Mutations in an antibody Fv designed against a Rothia carrier domain-containing protein

The target was a carrier domain-containing protein from Rothia.

Target sequence: MSAFETLRPIMEKYIVEPDSLQIAFDEPTTDLFSLGMDSMGAFALLDDLAAEGAVVEFTELVENPTVEFIASRLG

Starting heavy and light variable domains, each numbered sequentially: VH: QVQLQQSGPELVRPGASVKISCKASGYTFTLYFMNWVKQRPGQGLEWIGWIYPGRGSTKYNEKFKGKATLTVDKSSSTAFMQLSSLTSEDSAVYFCATETEEGFGYWGQGTTVTVSS VL: DIVMTQAAFSNPVTLGTSASISCRSSKSLPEYRGGSILYWYLQRPGQSPQLLIYRTSDRFSGVPDRFSGSGSGTDFALRISRVEAEDVGVYYCGQESGAPYTFGTGTKLELK

In silico complex, binder last:
């Protein structure tokens, strides 16, 4: 399963607007906070990523709040 | 040591605008969300919104959309909130607060805005 | 919006005894690393709010261990053992599980 395929169901919890979710993957360098993810969503995302085997620090995520970055950590 | 120093009290007329500043020190300003909170006497705390200084992204409480505008100046590590079209309902103390995974851990001293006719 | 409900006053307390402050949310709060995303703040007279407890039961840096938090779902409590004079003020619970972030209306702790 590709990193995008793994990540899409995860991101649905944090970007609830379908159009915004599509932008997040169609343009994977887009700032996720601009698409509706908030700080608590970012914290909960870290736990979801850890469950997939990706250890991401909060500061790393805030500095790179993009699908491109997160997918790179999923391998 | 983390400090948030807010601008001084404001006495303004109805219909005017005011811009409150919150200068941050003791941490990397661009890495942490800055929140704004309103407190009217006897009404507790109301969240206004946040700004992420690293990229300028914002989120507003719907109640404050069109009322509050959040901005930052990264070079001075300063967050700003502009309140527009002031009415007596806007008379309050306004706080800035930094947010980490541990919540709103550090607060400014508050800025009193008084709207008088 | 998630409504956070608190009683306006606790019973006045005697120095050195315990106090308990309740908070109820209108929706179950999500958990993060084993605790609900629920915060406690103290606002002493004339001061800014200060964070005491995050994630339901974790103490913020510098907060004495006589402050403890508990709860899950919709029901939360802050316990203060060995109440001291500097504990007087208004206690707010807060949630950040979704926008808008909301606070309880505050519970005032007074000494006898």
């Amino acid at each position: 399963m590709s990193a995008f395929e793994t990540l899409r169901p995860i991101m649905e919890k944090y970007i609830v607007e379908p159009d915004s979710l599509q932008i997040a993957f169609d343009e994977p360098t887009t700032d996720l906070f601009s698409l509706g993810m908030d700080s608590m969503g970012a914290f909960a995302l870290l736990d979801d990523l850890a469950a997939e085997g990706a250890v991401v620090e909060f500061t790393e995520l805030v500095e790179n709040p993009t699908v491109e970055f997160i997918a790179s950590r999923l391998g | 040591q983390v400090q948030l120093q807010q601008s001084g009290p404001e006495l303004v007329r109805p219909g005017a605008s005011v811009k409150i500043s919150c200068k941050a020190s003791g941490y990397t300003f661009t890495l942490y969300f800055m929140n704004w909170v309103k407190q009217r006497p006897g009404q507790g705390l109301e969240w206004i919104g946040w700004i992420y200084p690293g990229r300028g992204s914002t989120k507003y409480n719907e109640k404050f959309k069109g009322k509050a505008t959040l901005t930052v100046d990264k070079s001075s590590s300063t967050a700003f909130m502009q309140l527009s079209s002031l009415t007596s309902e806007d008379s309050a103390v306004y706080f800035c607060a930094t947010e980490t995974e541990e919540g709103f851990g550090y607060w400014g001293q508050g800025t009193t805005v008084t709207v008088s006719s | 919006d998630i409504v956070m409900t608190q009683a306006a006053f606790s019973n006045p307390v005697t120095l050195g005894t315990s106090a308990s402050i309740s908070c109820r949310s209108s929706k179950s709060l999500p958990e993060y690393r084993g605790g609900s995303i629920l915060y406690w703040y103290l606002q002493r007279p004339g001061q800014s709010p200060q964070l005491l407890i995050y994630r339901t039961s974790d103490r913020f840096s510098g907060v004495p261990d006589r402050f403890s938090g508990s709860g899950s779902g919709t029901d939360f409590a802050l316990r203060i053992s060995r109440v001291e004079a500097e504990d007087v003020g208004v206690y707010y619970c807060g949630q950040e599980s979704g926008a808008p972030y909301t606070f309880g209306t505050g519970t005032k702790l007074e000494l006898k």

All structures and binding outcomes described here were predicted by computation, and none was measured.

In the first step, light Arg33Leu ranked about level with the starting design, which remained the template. The arginine had formed a salt bridge with target Asp47, whereas the leucine only grazed target Met40, Phe43, Ala44 and Asp47. The salt bridge therefore seemed dispensable in this setting, at least with a compact hydrophobic replacement.

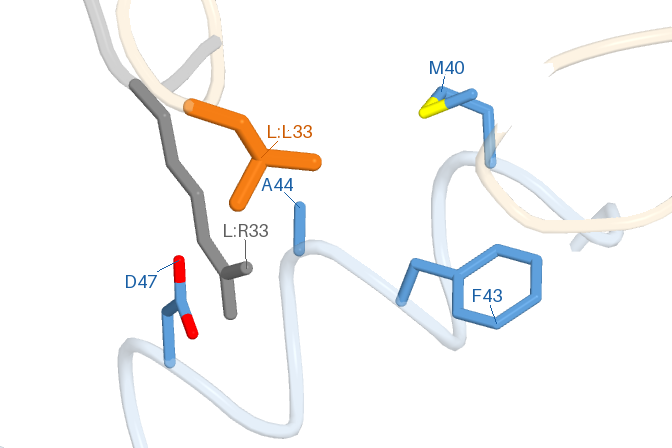
Light Arg33Leu near target Met40, Phe43, Ala44 and Asp47, with the old binder overlaid on the new pose, the old side chain gray, the new one orange and target residues blue. Here and below, any dashes link polar atoms that lie close in one sampled model; the discussion ignores those that don't recur across predictions.

Light Glu96Phe left the ranking essentially unchanged and was not kept. The glutamate had no consistent contact with the target, and the phenylalanine only brushed target Asp38. Elsewhere, heavy Ser57 lost its hydrogen bond to target Ser34. Position 96 probably lay too far out for a ring to bury useful surface.

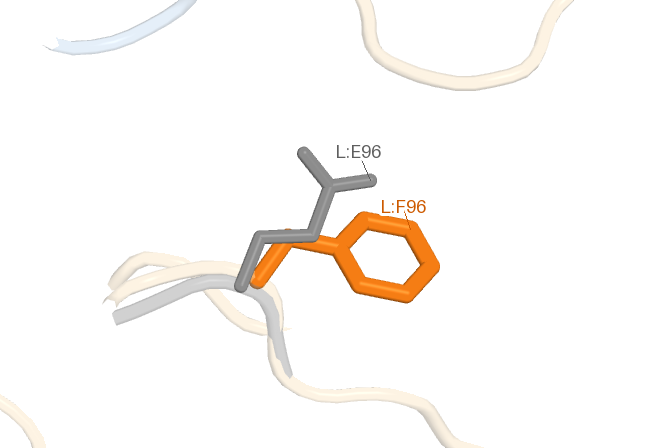
Light Glu96Phe, with the old binder overlaid on the new pose and no target residue near enough to be drawn.

The combination heavy Glu101Tyr/light Tyr32Ser/light Arg33Lys ranked far worse and was discarded. In the template, heavy Glu101 lay against target Phe43, light Tyr32 covered target Phe43, Ala44 and Asp47, and light Arg33 paired with that same aspartate. The mutant could not be placed reliably on the target, so its contacts were unknown. All three mutations affected one patch, but their separate effects could not be resolved.

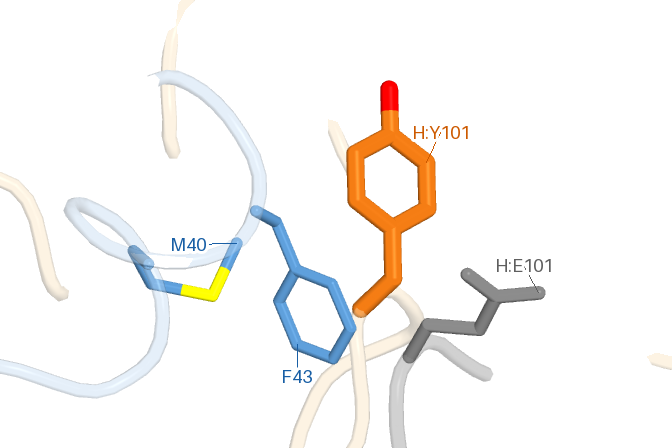
Heavy Glu101Tyr with target Met40 and Phe43.

Heavy Glu101Asn alone ranked worse, and the template stood. The mutation shortened and neutralized the side chain that had rested on target Phe43, and the resulting pose was again uncertain. The length or charge of the glutamate may have mattered, but no dependable contacts were available to test this.

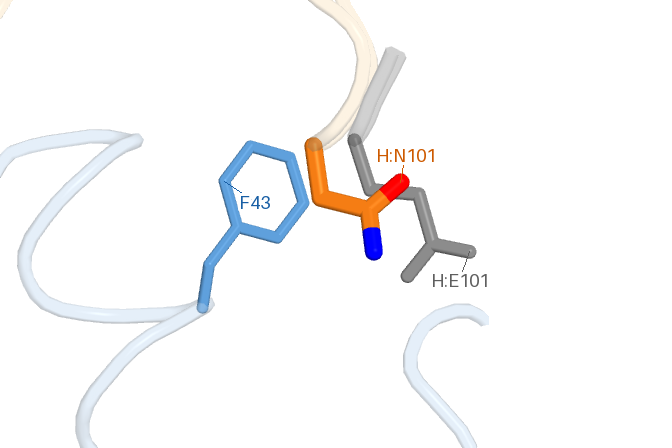
Heavy Glu101Asn with target Phe43.

At the neighboring position, heavy Thr100Asn ranked better and became the template. Both residues made only marginal contact with target Phe43, and the differences appeared elsewhere. Heavy Phe33 gained contact with target Phe58, and heavy Trp50 with target Ser39. Heavy Tyr52 left target Phe33 and exchanged its hydrogen bond to the backbone of target Val62 for one to target Glu63, while heavy Arg55 stopped packing against target Asp31. The benefit was probably indirect, perhaps through a change in how the heavy-chain loops sat.

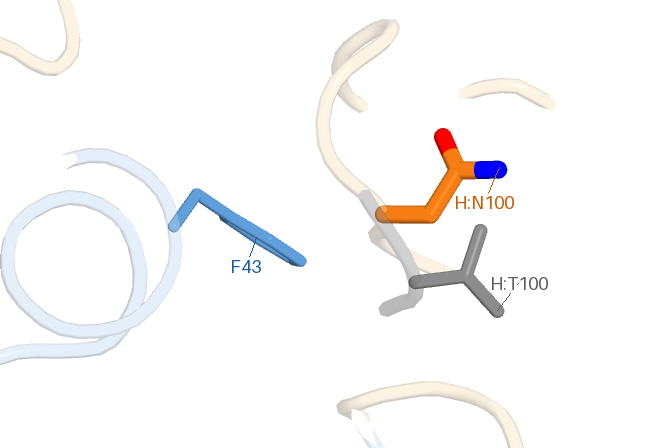
Heavy Thr100Asn with target Phe43.

Heavy Tyr52Phe ranked worse than this new template and was rejected. The tyrosine had touched target Val62 and Glu63 and formed a hydrogen bond with the latter. Lacking the hydroxyl, phenylalanine retained only Val62. Heavy Trp50 also lost target Ser39, although light Arg33 gained packing against target Asp47. The hydroxyl appeared useful in a pose that gave it a partner.

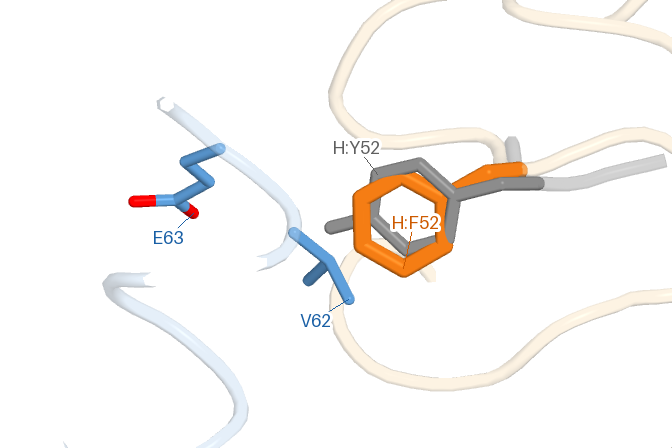
Heavy Tyr52Phe with target Val62 and Glu63.

A worse ranking also followed heavy Tyr52Arg, so the tyrosine stayed. The arginine gave up target Glu63, but formed a salt bridge with target Asp31, lay against target Phe33 and donated a hydrogen bond to the backbone of target Val62. Among other shifts, heavy Ser57 lost its own hydrogen bond to Asp31. The new salt bridge may thus have displaced an existing interaction, and a flexible, charged side chain may have suited the nonpolar surface less well than a ring.

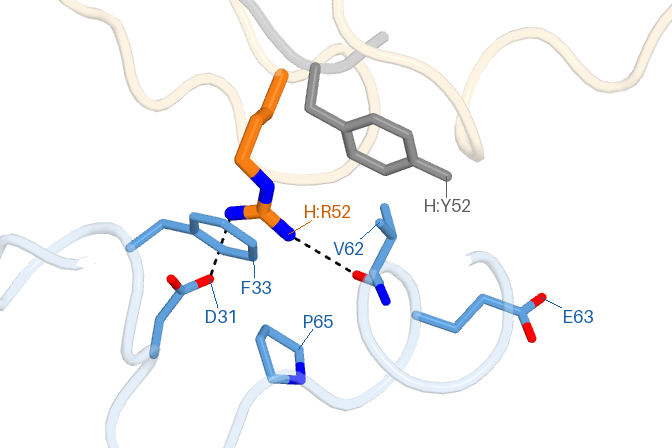
Heavy Tyr52Arg with target Asp31, Phe33, Val62, Glu63 and Pro65.

Heavy Phe33Trp ranked better and was carried forward. The phenylalanine had contacted target Phe33, Ser39, Phe43, Phe58 and Val62. Tryptophan kept Phe33, Ser39 and Phe58, released the others and reached target Asp38. Its larger, partly polar ring plausibly fitted this junction of aromatic and polar residues more fully. Nearby, heavy Tyr52 regained target Phe33 and lost its packing and hydrogen bond with target Glu63, while heavy Arg55 and Glu99 gained packing against target Asp31 and Ser39, respectively.

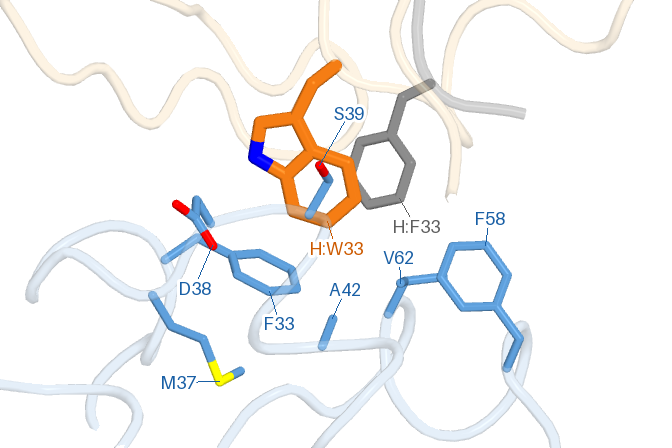
Heavy Phe33Trp with target Phe33, Met37, Asp38, Ser39, Ala42, Phe58 and Val62.

Heavy Tyr52Phe, repeated on the tryptophan-bearing template, ranked better and was adopted. Here the tyrosine had touched target Phe33 and Val62 without any hydrogen bond to the target. Phenylalanine kept these contacts and added target Phe58. Heavy Leu31 also reached target Phe58 and Val62, and heavy Arg55 formed a hydrogen bond to the backbone of the latter. The opposite outcomes of the same mutation suggested that the hydroxyl helped while it engaged Glu63, but became a burden on a hydrophobic patch once that partner was gone.

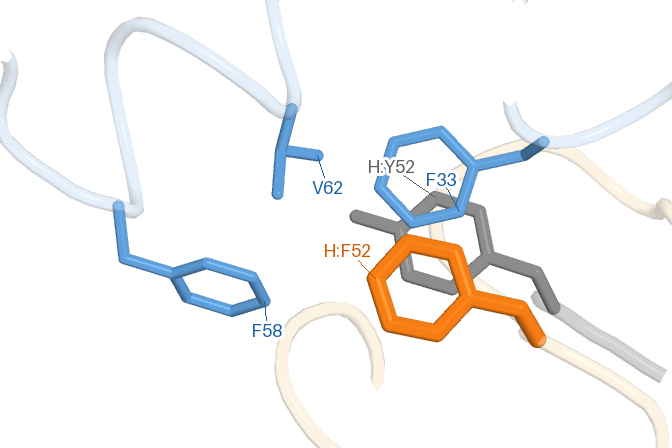
Heavy Tyr52Phe with target Phe33, Phe58 and Val62.

The next step, heavy Arg55Lys/heavy Asn100Thr/light Pro30Lys, ranked better and supplied a new template. Lysine at heavy 55 stayed against target Asp31 and Pro65, but lacked the arginine's salt bridge to Asp31 and its contacts with target Phe33 and Val62. Its backbone hydrogen-bond partner was target Glu63 instead of Val62. The restored heavy Thr100, like the asparagine, only skimmed target Ser39 and Phe43, and light Lys30 came faintly into contact with target Lys13, where the proline had no regular partner. Heavy Tyr32, Trp33 and Trp50 gained target Phe58, Val62 and Phe33, respectively, as heavy Leu31 withdrew from target Phe58, Thr59 and Val62. This aromatic packing may have contributed, but no single mutation could be credited.

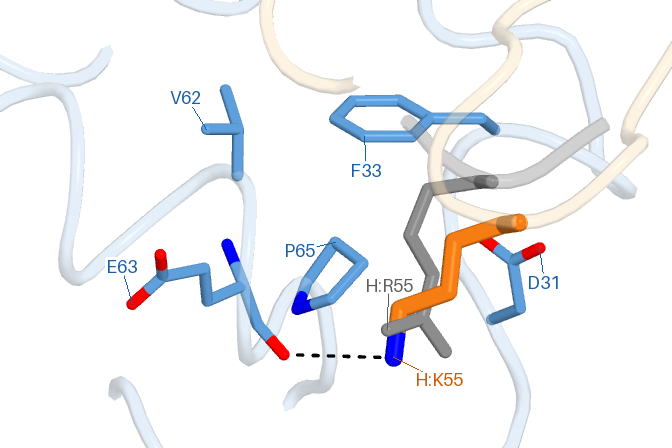
Heavy Arg55Lys with target Asp31, Phe33, Val62, Glu63 and Pro65.

Heavy Glu101Phe ranked worse and was dropped. Both side chains rested against target Phe43, and heavy Glu99 gained a hydrogen bond to target Ser39, so the contacts did not explain the decline. As with asparagine earlier, a neutral residue proved a poorer choice than glutamate, even though this one offered a ring beside an aromatic partner.

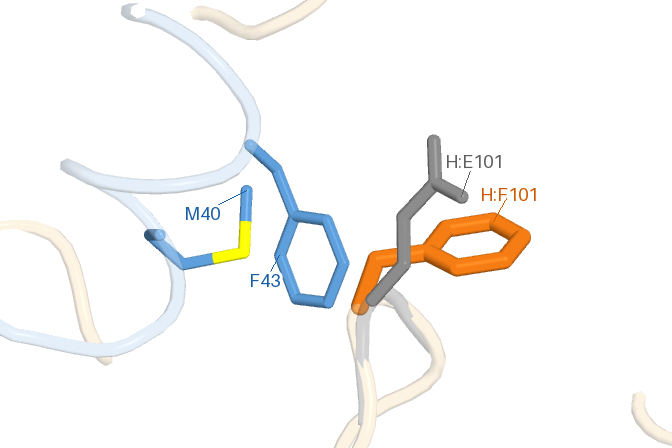
Heavy Glu101Phe with target Met40 and Phe43.

With heavy Trp33Phe/heavy Glu101Asn/light Tyr32Asn, the design ranked far worse, and the template was retained. The smaller ring at heavy 33 lost target Asp38 and Val62, while heavy Asn101 still met target Phe43. Light Asn32 made only glancing contacts where the tyrosine had covered target Met40, Phe43 and Ala44. Hydrogen bonds from heavy Lys55 to the target Glu63 backbone and from heavy Ser57 to target Asp31 also disappeared. Shrinking two aromatic residues probably thinned the interface, although the mutations were not separable in this step.

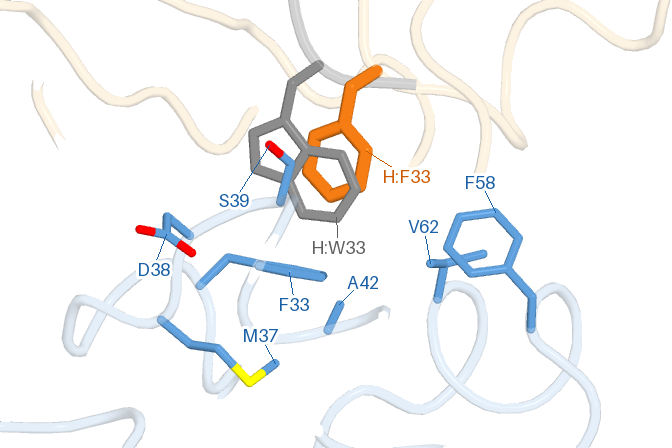
Heavy Trp33Phe with target Phe33, Met37, Asp38, Ser39, Ala42, Phe58 and Val62.

Heavy Trp33Phe by itself also ranked far worse and was not retained. Phenylalanine held target Phe33 and Ser39 but lost target Asp38, Phe58 and Val62. Heavy Tyr32, Phe52 and Lys55 also lost their packing against target Phe58, Phe33 and Asp31, respectively. This reversion was thus sufficient for a large decline, consistent with the tryptophan both filling its own site and seating its neighbors.

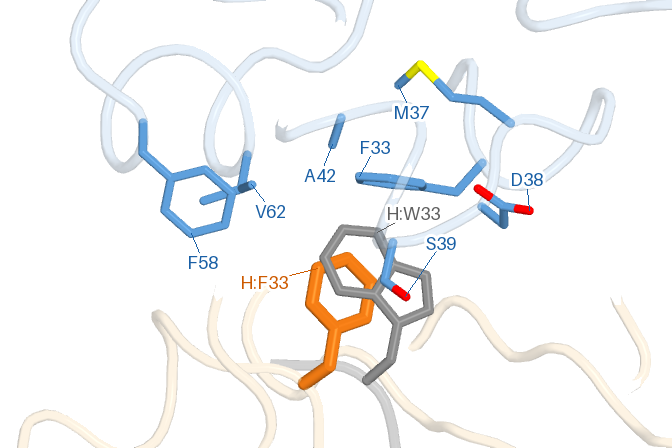
Heavy Trp33Phe as a single mutation, with target Phe33, Met37, Asp38, Ser39, Ala42, Phe58 and Val62.

Light Arg33Tyr ranked far worse, leaving the template in place. The salt bridge to target Asp47 gave way to a hydrogen bond and packing with the same residue, and heavy Trp50 and Ser57 lost packing against target Phe33 and Ser34, respectively. Since leucine had been tolerated on the starting design, charge loss alone was an incomplete explanation. The rigid ring may have shifted the pose, or the later template may have depended more on the salt bridge.

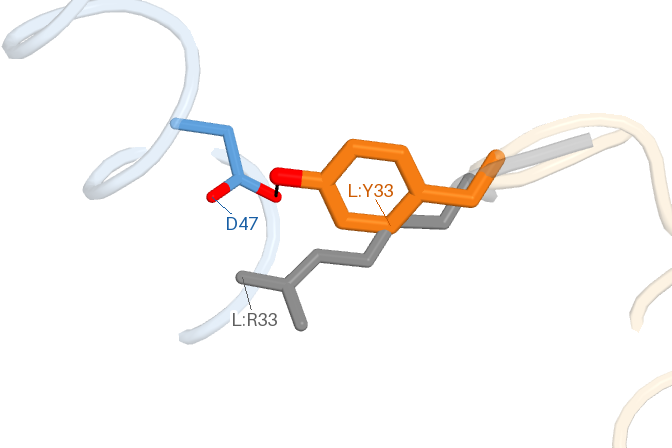
Light Arg33Tyr with target Asp47.

Heavy Lys55Glu ranked far worse and was set aside. The lysine had contacted target Asp31 and Pro65 and donated a hydrogen bond to the backbone of target Glu63. Glutamate could not serve as that donor, and it placed a negative charge close to Asp31. Heavy Tyr32, Trp33 and Trp50 also lost target Phe58, Val62 and Phe33, respectively. Repulsion between the carboxylates probably disturbed the adjacent aromatic packing.

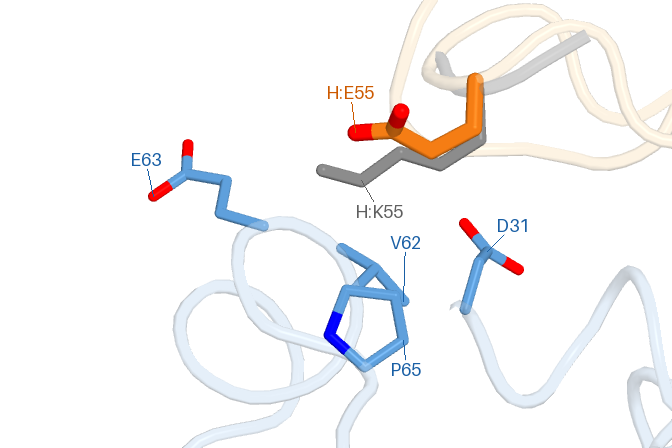
Heavy Lys55Glu with target Asp31, Val62, Glu63 and Pro65.

The best design was the template from the tenth step, which ranked far better than the start and had a confidently predicted interface. It carried heavy Phe33Trp/heavy Tyr52Phe/heavy Arg55Lys/light Pro30Lys, with heavy position 100 back at threonine.

Final sequences: VH: QVQLQQSGPELVRPGASVKISCKASGYTFTLYWMNWVKQRPGQGLEWIGWIFPGKGSTKYNEKFKGKATLTVDKSSSTAFMQLSSLTSEDSAVYFCATETEEGFGYWGQGTTVTVSS VL: DIVMTQAAFSNPVTLGTSASISCRSSKSLKEYRGGSILYWYLQRPGQSPQLLIYRTSDRFSGVPDRFSGSGSGTDFALRISRVEAEDVGVYYCGQESGAPYTFGTGTKLELK

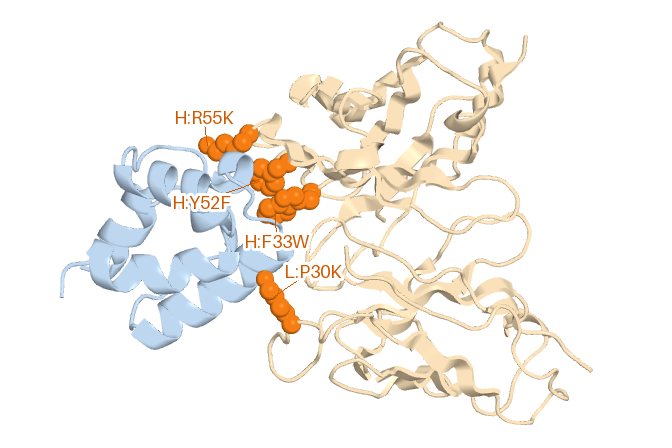
The whole final complex, with the target pale blue, the binder pale orange and side chains that differ from the start shown as orange spheres.

Overall, the predictions favored aromatic coverage of target Phe33, Phe58 and Val62 by heavy Tyr32, Trp33, Trp50 and Phe52. Tryptophan at heavy 33, which also reached target Asp38 and Ser39, had the clearest support, and phenylalanine was preferred at heavy 52 only after that tryptophan was present. Beside target Asp31, the favored arrangement was a positive side chain at heavy 55 and a hydrogen bond from heavy Ser57. Around target Met40, Phe43, Ala44 and Asp47, it was heavy Glu101 with light Tyr32 and Arg33, although light Tyr32 was never mutated alone. Heavy Glu99 and light Ile37 and Tyr101 completed the modelled interface, at target Ser39, Met40 and Asp38 respectively, but were not varied. The predictions argued against a smaller ring at heavy 33, arginine at heavy 52, a negative charge at heavy 55, asparagine or phenylalanine at heavy 101, and tyrosine at light 33.